# Refining a minibinder against aspartate carbamoyltransferase

The target is the aspartate carbamoyltransferase catalytic subunit from Flavobacterium psychrophilum.

Target sequence: MKELSVNNLLGIKYINENDINLVFETADHFKEVINRPIKKVPSLRDITIANIFFENSTRTKLSFELAQKRLSADVINFAASSSSVTKGETLVDTVNNILSMKVDMVVMRHASPGAAVFLSKNVKASIVNAGDGAHEHPTQALLDAYTIREKLGDVAGKKIVIVGDILHSRVALSNIYSLQKLGAEVRVCGPKTLIPKYIEALGVKVEPNLRKALEWCDVANMLRVQNERLDISYFPSTREYAMQYGLDKNLLDSLNKEIVIMHPGPINRGVEITSDVADSRQSVILNQVENGVAVRMAVIYLLASKIK

Starting binder: DEREELKEEMKELFEELKEKGVKVLLNGEERDADDLVKKLFERFDLEMLQGMYNFLKDYGMDFDVDFNI

This is the structural model for those sequences.
């Protein structure tokens, strides 16, 4: 039986193409399972997983929970408390206390880039990075690439543009790594102040004009715009963003081809993407959600199979 | 014995966390501390339960907790 080259999923940076393909092959099997009347399998019956979310993320947390439930794992969910008067605890304190829980696997979301790597060096549990600052979101990148493979047959040779706030996006960086490792060509599009200066050193071209980006691509991944996460000096209004970087039906229909429309969710309808585009036949956003469960089941299953 | 002592300590801890506004749930639902502890002790061995207690004692105020078992 093939196995992952790693004992953790810390980021797409640390895995190879064979690892990604193994996740996809395994997800193909779980996708069959989740589309049947009986969806739960006893694969992780003796495995305990702690989901530790120092930042709240309803969509990612629920996707992991459903995946874990379908694998019959026992799960302890820790989500940042609204009643907490203590500021966020240090990563060192987290490491010491995770050791005391004796869990087999930790799924962790943390505000600090590199938090998952740090944790993996200090605990025995298998670590799954559920997002670490503006750094990586590896299961999102895996499910995005899986969805492209499902829709277009193969990721290799495909042209993907990621549109939005690239500077603050953990989704963008993990997608760049995964798509390039699978042989795709990646460009980024967004306001100049929201494009990292280092991005071209990663082998990605910047296309500042949205229409030109869409005319070039096979797949457009439209990122969520969050005003509260942006310095107001960088982005004057959601209306102005929508005019320059929003995908509406008129723009989509004006292209001389069909493109695949993705969005990692949740959608600001009428900002980065309009409702009629999000709900169009070219949209695979609902497929991304379904595939996310299967891909997370695959990741958790493959990592758990290496625990002895 | 150690098991019964831990059972009482966990019950007291869950009651304290709830009094301080921390959500402590079983399968997404609020439960009496007695019911929650009973379910946990049916599912997990003593080593795991001790680890849970130690973590929650030190850091339970920072997290809402939901046991999906």
């Amino acid at each position: 039986m093939k196995e992952l080259s790693v004992n953790n999923l810390l980021g797409i940076k640390y895995i190879n193409e064979n690892d990604i393909n193994l996740v996809f092959e395994t997800a193909d099997h779980f996708k069959e399972v989740i589309n049947r009347p009986i969806k739960k399998v006893p694969s992780l019956r003796d495995i305990t997983i702690a989901n530790i979310f120092f930042e709240n993320s309803t969509r990612t947390k629920l996707s992991f929970e459903l995946a874990q439930k379908r694998l019959s794992a026992d799960v302890i969910n820790f989500a940042a408390s609204s009643s907490s008067v203590t500021k966020g605890e240090t990563l060192v304190d987290t490491v010491n206390n995770i050791l005391s829980m004796k869990v087999d696997m930790v799924v962790m979301r943390h505000a600090s880039p590199g938090a998952a790597v740090f944790l993996s060096k200090n605990v025995k549990a298998s670590i799954v990075n559920a997002g670490d600052g503006a750094h990586e979101h590896p299961t999102q990148a895996l499910l995005d690439a899986y969805t492209i493979r499902e829709k277009l047959g193969d990721v290799a040779g495909k042209k993907i543009v990621i549109v939005g706030d690239i500077l603050h996006s953990r989704v963008a960086l993990s997608n760049i790594y995964s798509l390039q490792k699978l042989g795709a060509e990646v460009r980024v599009c967004g306001p100049k102040t929201l494009i990292p200066k280092y991005i071209e050193a990663l082998g990605v071209k910047v296309e500042p004009n949205l229409r030109k980006a869409l005319e070039w691509c096979d797949v457009a991944n439209m990122l969520r715009v969050q005003n509260e996460r942006l310095d107001i000096s960088y982005f004057p209004s959601t209306r102005e963003y929508a005019m320059q970087y929003g995908l509406d039906k008129n723009l989509l229909d004006s292209l001389n081809k069909e493109i695949v429309i993705m969005h990692p969710g949740p959608i600001n309808r009428g900002v980065e993407i309009t409702s009629d585009v999000a709900d169009s036949r070219q949209s695979v956003i609902l497929n991304q959600v379904e595939n996310g469960v299967a891909v997370r089941m695959a990741v958790i299953y493959l990592l758990a199979s290496k625990i002895k | 014995d150690e098991r019964e002592e831990l059972k009482e300590e966990m019950k007291e801890l869950f009651e304290e966390l709830k009094e301080k506004g921390v959500k402590v749930l079983l399968n997404g639902e609020e439960r009496d501390a007695d019911d929650l502890v009973k379910k946990l002790f049916e599912r997990f061995d003593l080593e795991m339960l001790q680890g849970m207690y130690n973590f929650l004692k030190d850091y339970g105020m920072d997290f809402d907790v939901d046991f999906n078992i």

All structures and binding effects here are computed predictions, not measurements.

## Step 1: Val22Leu + Arg43Phe

Does Val22Leu + Arg43Phe disrupt the binder's association with the target?

Prediction: Yes, severely, and no reliable pose emerges. The binder's loop residue Val22 only grazes the target, but Arg43, in helix 2, forms a salt bridge with target Asp74. Phenylalanine cannot pair with that charge, which may explain the loss.

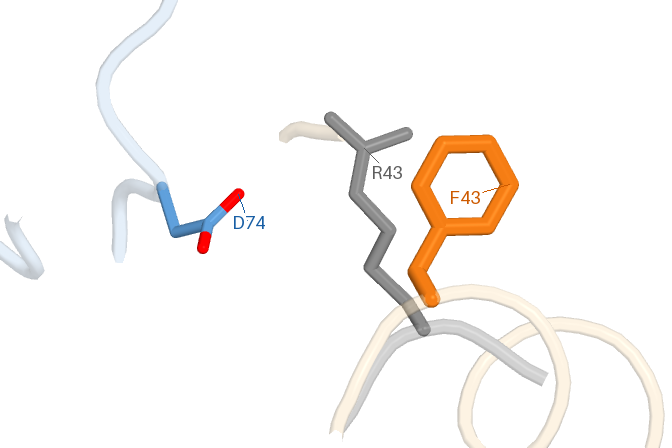
Arg43Phe beside target Asp74, with the old side chain gray, the new one orange and target residues blue. The close-ups each come from a single predicted structure, whose polar contacts are dashed; only those that persist from model to model count as bonds in the text.

## Step 2: Met48Gln + Asp62Leu + Phe63Val

How does this variant stack up against the incumbent, still the starting design?

Prediction: Far behind, with its placement uncertain. In the incumbent, Met48 lies against target Thr48, Lys102 and Val103, Asp62 hydrogen-bonds to target Ser84, and Phe63 nestles among target Ile52, Phe54, Phe78 and Ala79. Leucine lacks aspartate's polar tip, and valine probably underfills the greasy pocket.

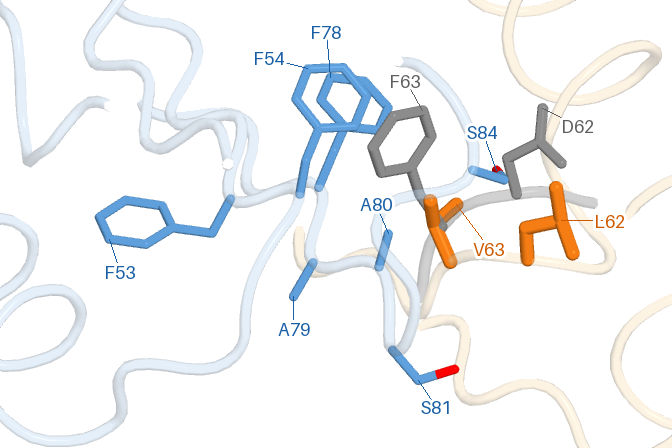
Phe63Val and Asp62Leu near target Phe54, Phe78, Ala79 and Ser84.

## Step 3: Asp66Val + Ile69Met

True or false: Asp66Val + Ile69Met would outperform the incumbent in binding.

Prediction: False, it would underperform, and its pose is unresolved. Asp66, in the binder's second strand, pairs backbone to backbone with target Asn77, while terminal Ile69 rests on target Asp74. Valine could make the same backbone bonds, so the contacts offer no clear explanation.

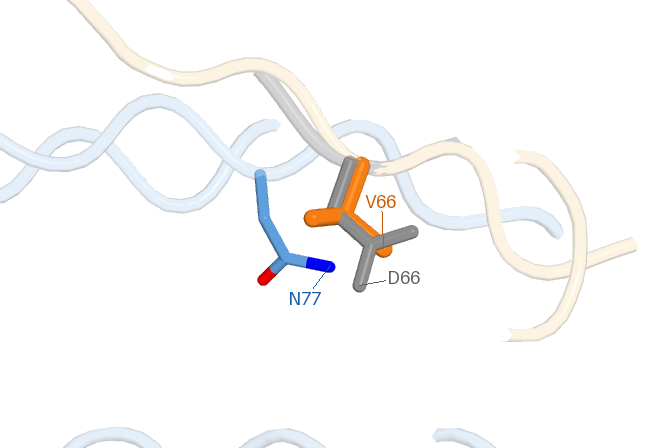
Asp66Val opposite target Asn77.

## Step 4: Met52Glu + Asp66Glu

Does Met52Glu + Asp66Glu hurt or help binding?

Prediction: It hurts badly, leaving no dependable pose. Asp66Glu keeps its charge opposite target Asn77. Met52, in helix 3, covers target Ile76, and burying an acid against that hydrocarbon seems the likelier problem.

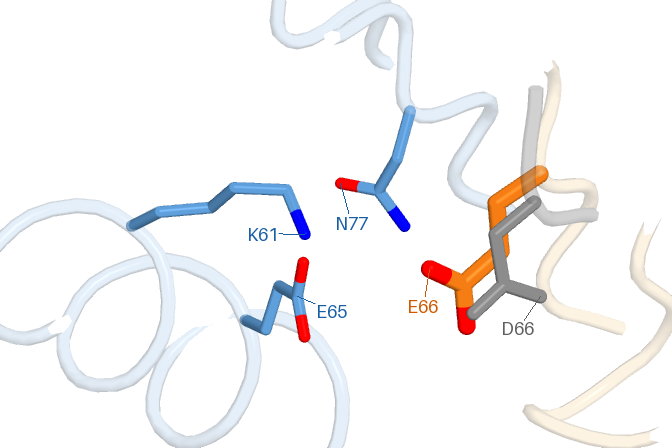
Asp66Glu, laid onto the incumbent's pose, with target Lys61, Glu65 and Asn77.

## Step 5: Phe55Leu + Tyr59Arg

Compared with the incumbent, does Phe55Leu + Tyr59Arg improve binding?

Prediction: No, binding is on a par, and the incumbent stays. Leu55 preserves phenylalanine's contacts with target Phe78, Asn97 and Met101. Position 59 trades a hydrogen bond to target Asn97 for a salt bridge with target Asp93, while binder Asp62 loses its bond to target Ser84. Gains and losses may cancel.

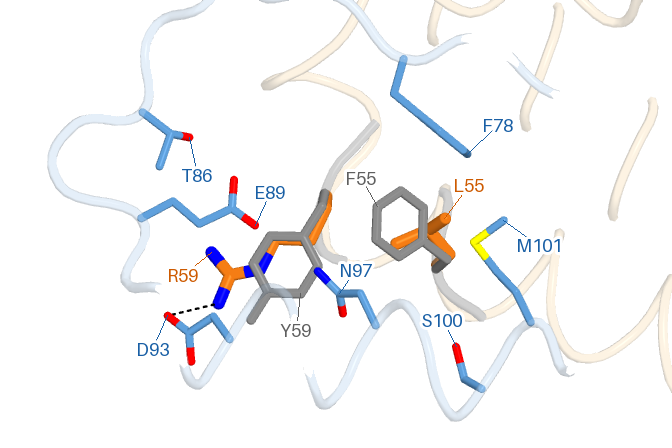
Phe55Leu and Tyr59Arg among target Phe78, Glu89, Asp93, Asn97 and Met101.

## Step 6: Gly51Tyr + Phe55Leu + Asp58Ser

Does this trio disrupt association?

Prediction: Yes, heavily, and the binder finds no convincing placement. Leu55 was tolerated in step 5, and Asp58 merely brushes target Asn97. Suspicion falls on Gly51, which sits by target Ser100 and Met101, where a tyrosine ring may not fit.

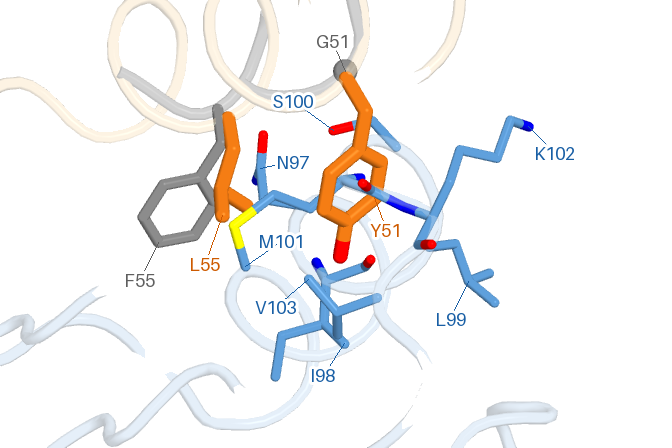
Phe55Leu and Gly51Tyr, laid onto the incumbent's pose, beside target Asn97 through Val103.

## Step 7: Leu56Val + Phe63Ile

How does Leu56Val + Phe63Ile stack up against the incumbent?

Prediction: Behind it, without a trustworthy pose. The binder's Leu56 and Phe63 both touch target Phe78. The replacements remain hydrophobic but are smaller and branch near the backbone, so they may not reach as far.

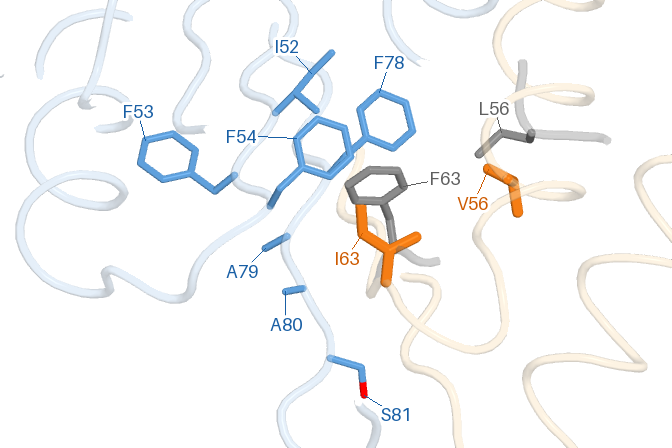
Phe63Ile and Leu56Val near target Ile52, Phe54 and Phe78.

## Step 8: Asn54Leu + Val65Asn

True or false: Asn54Leu + Val65Asn would outperform the incumbent.

Prediction: False, it would fall far short, with no settled pose. Binder Asn54 hardly meets the target, whereas Val65 leans on target Phe78. A polar amide is probably a poor partner for that ring.

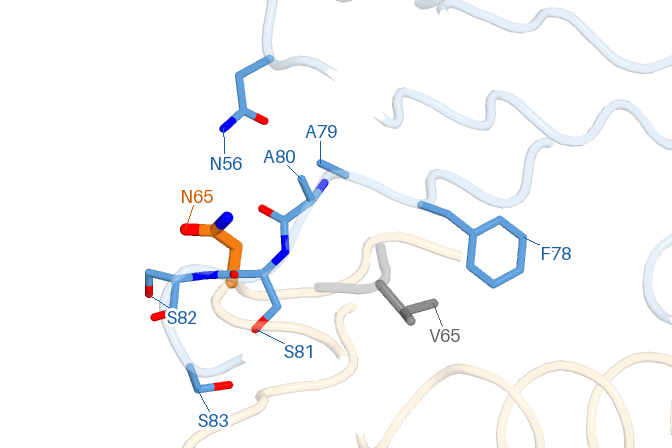
Val65Asn, laid onto the incumbent's pose, near target Phe78 through Ser83.

## Step 9: Tyr59Asn + Val65Trp

Does Tyr59Asn + Val65Trp hurt or help binding?

Prediction: It hurts greatly, and the pose becomes unreliable. Asparagine offers less surface than Tyr59 lays against target Asp93 and Asn97, while tryptophan may crowd target Phe78. Either could be responsible.

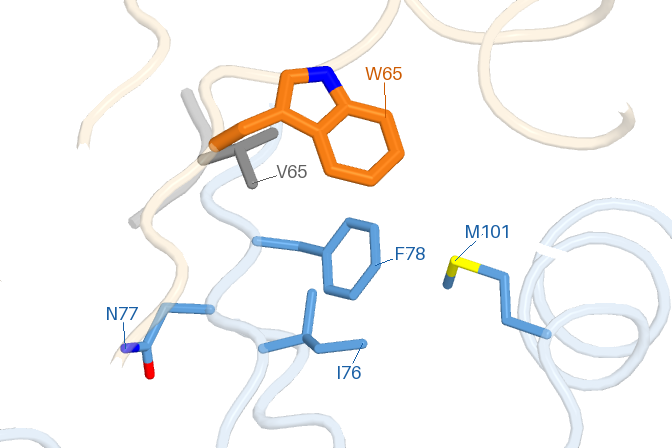
Val65Trp near target Ile76, Asn77, Phe78 and Met101.

## Step 10: Lys18Met + Met48Gln + Tyr59Phe

Compared with the incumbent, does this version bind better?

Prediction: Yes, binding improves, and all three substitutions carry forward. Phe59 gives up the hydrogen bond to target Asn97 but still packs there and on Asp93, adding Glu89, so the hydroxyl appears dispensable. Gln48 touches the target more lightly than methionine, binder Leu56 leaves target Phe78, and position 18 has no steady contact either way. The contacts don't clearly explain the gain.

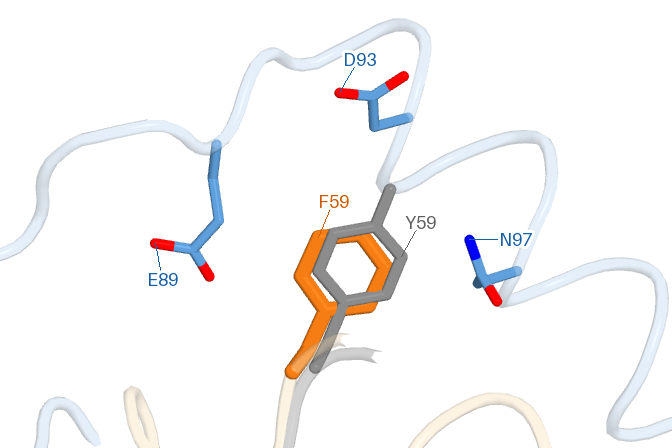
Tyr59Phe against target Glu89, Asp93 and Asn97.

## Step 11: Phe55Asn + Phe63Leu

Does Phe55Asn + Phe63Leu disrupt association?

Prediction: Yes, drastically, with no credible pose remaining. Both binder rings contact target Phe78, with Phe55 also covering Met101 and Phe63 reaching Ile52 and Phe54. Making one polar and the other smaller plausibly weakens the interface's hydrophobic center.

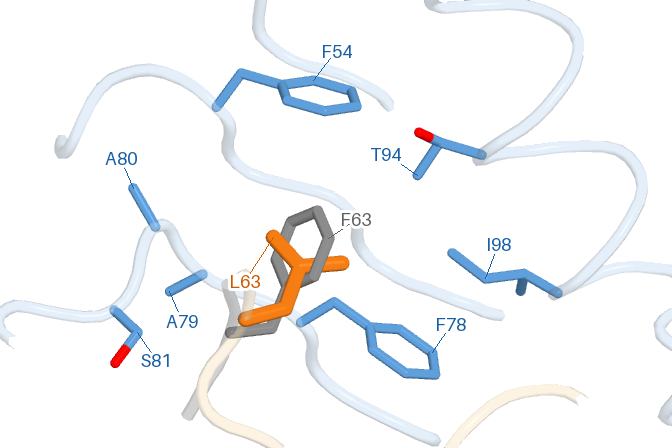
Phe63Leu near target Phe54, Phe78, Thr94 and Ile98.

## Step 12: Glu47Tyr + Gly51Leu + Phe67Trp

How does this variant stack up against the incumbent?

Prediction: Far behind. Tyr47 still meets target Lys102, and Trp67 still meets Ile76. Leu51 presses on target Met101 and Lys102, replacing glycine's backbone bond to Ser100. Despite some new contacts elsewhere, binder Met52, Phe59 and Phe63 lose target Ile76, Asp93 and Ile52 respectively. As in step 6, bulk at 51 may displace the helix.

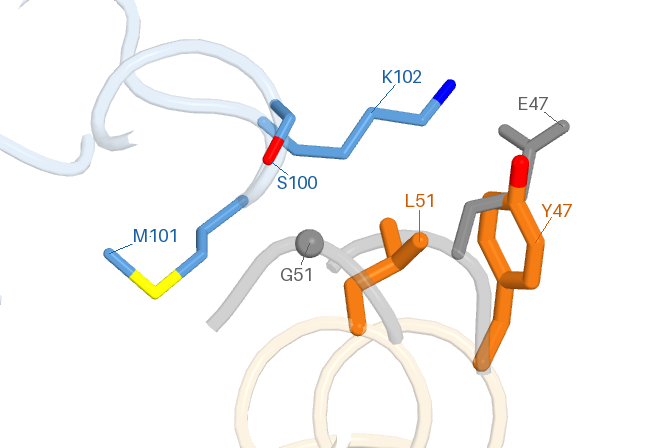
Gly51Leu and Glu47Tyr beside target Ser100, Met101 and Lys102.

## Step 13: Arg43Lys + Asp58Lys

True or false: Arg43Lys + Asp58Lys would outperform the incumbent.

Prediction: True, and this becomes the new incumbent. Lys43 packs less than arginine but keeps the salt bridge with target Asp74. Lys58 replaces a barely engaged acid and pairs with target Asp93. Elsewhere, binder Asp45 pairs with target Lys102, Met52 shifts from target Ile76 to Met101, and Gly51 loses its bond to target Ser100. Better charge matching is a plausible cause, though neither substitution is isolated.

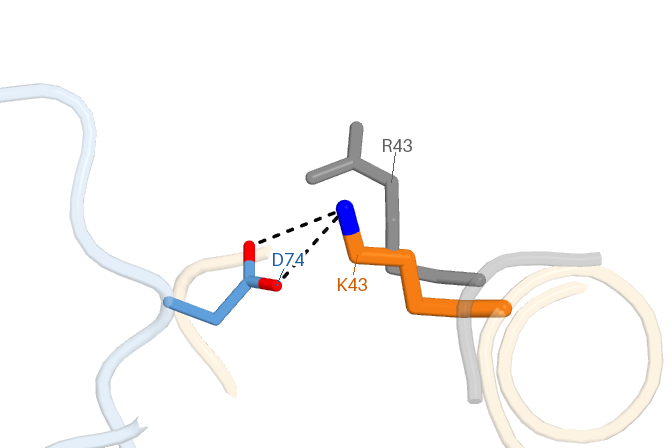
Arg43Lys beside target Asp74.

## Step 14: Val65Ala + Asp66Phe

Does Val65Ala + Asp66Phe hurt or help binding?

Prediction: It hurts considerably. Ala65 still touches target Phe78, presumably with less surface, and Phe66 keeps the backbone pairing while packing on target Asn77. Binder Phe44 and Leu56 gain contacts, but Asp45 loses target Lys102, and Gln48 and Met52 lose interactions with target Met101. A change in the strand seems to unsettle the neighboring helix.

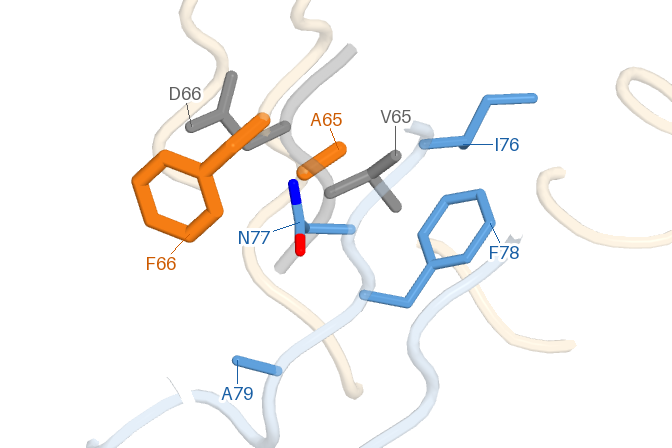
Asp66Phe and Val65Ala along target Ile76 through Ala79.

## Step 15: Met61Asn + Asp64Glu

Compared with the incumbent, does Met61Asn + Asp64Glu improve binding?

Prediction: Yes, and both substitutions are kept. Their own contacts hardly change: position 61 skims target Ser81, and 64 pairs with the backbone of target Ala79. The benefit may be indirect, since binder Phe59 reaches target Val85 and Asp62 gains hydrogen bonds to target Ser81 and Ser82, although Asp66 loses one to target Asn77.

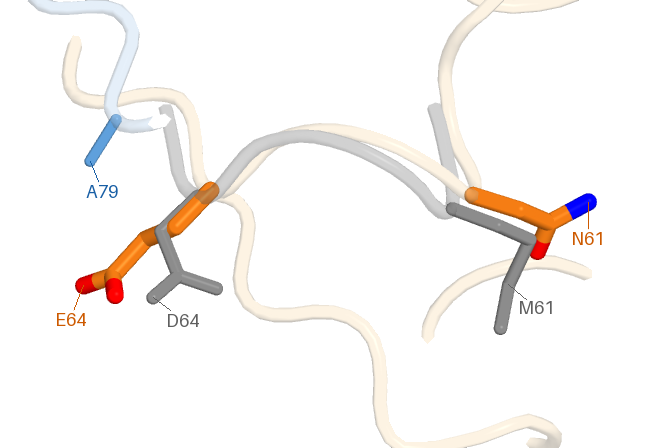
Asp64Glu and Met61Asn with target Ala79.

## What this target wants

The best design combines steps 10, 13 and 15. It has a confidently modelled interface and is predicted to bind far better than the start.

Final binder: DEREELKEEMKELFEELMEKGVKVLLNGEERDADDLVKKLFEKFDLEQLQGMYNFLKKFGNDFEVDFNI

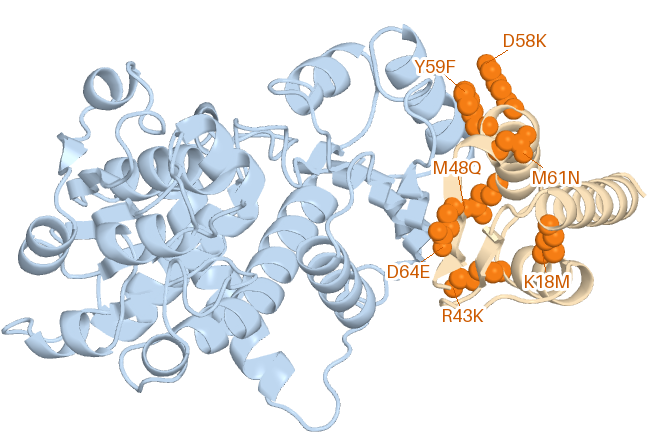
The final complex, with the target pale blue, the binder pale orange and the changed side chains as orange spheres.

The predictions favor a binder strand whose residues 64, 66 and 68 pair with the backbone of target Ala79, Asn77 and Val75. Beside it, they favor hydrophobic cover for target Phe78, Ile76 and Met101: phenylalanine at 63, valine at 65, Phe67, Met52, and phenylalanine or possibly leucine at 55. Phe59 extends that cover toward target Val85 and Asn97.

Around the rim, the models prefer complementary charges: lysines at 43 and 58 for target Asp74 and Asp93, and acids at 45 and 47 for target Lys102. Binder Asp62 supplies hydrogen bonds to the target's serine-rich loop.

They disfavor shrinking Phe63, resizing Val65, enlarging Gly51, removing the charge at 43, or placing polar groups at 52, 55 or 65. Because every substitution came with others, these preferences remain inferences.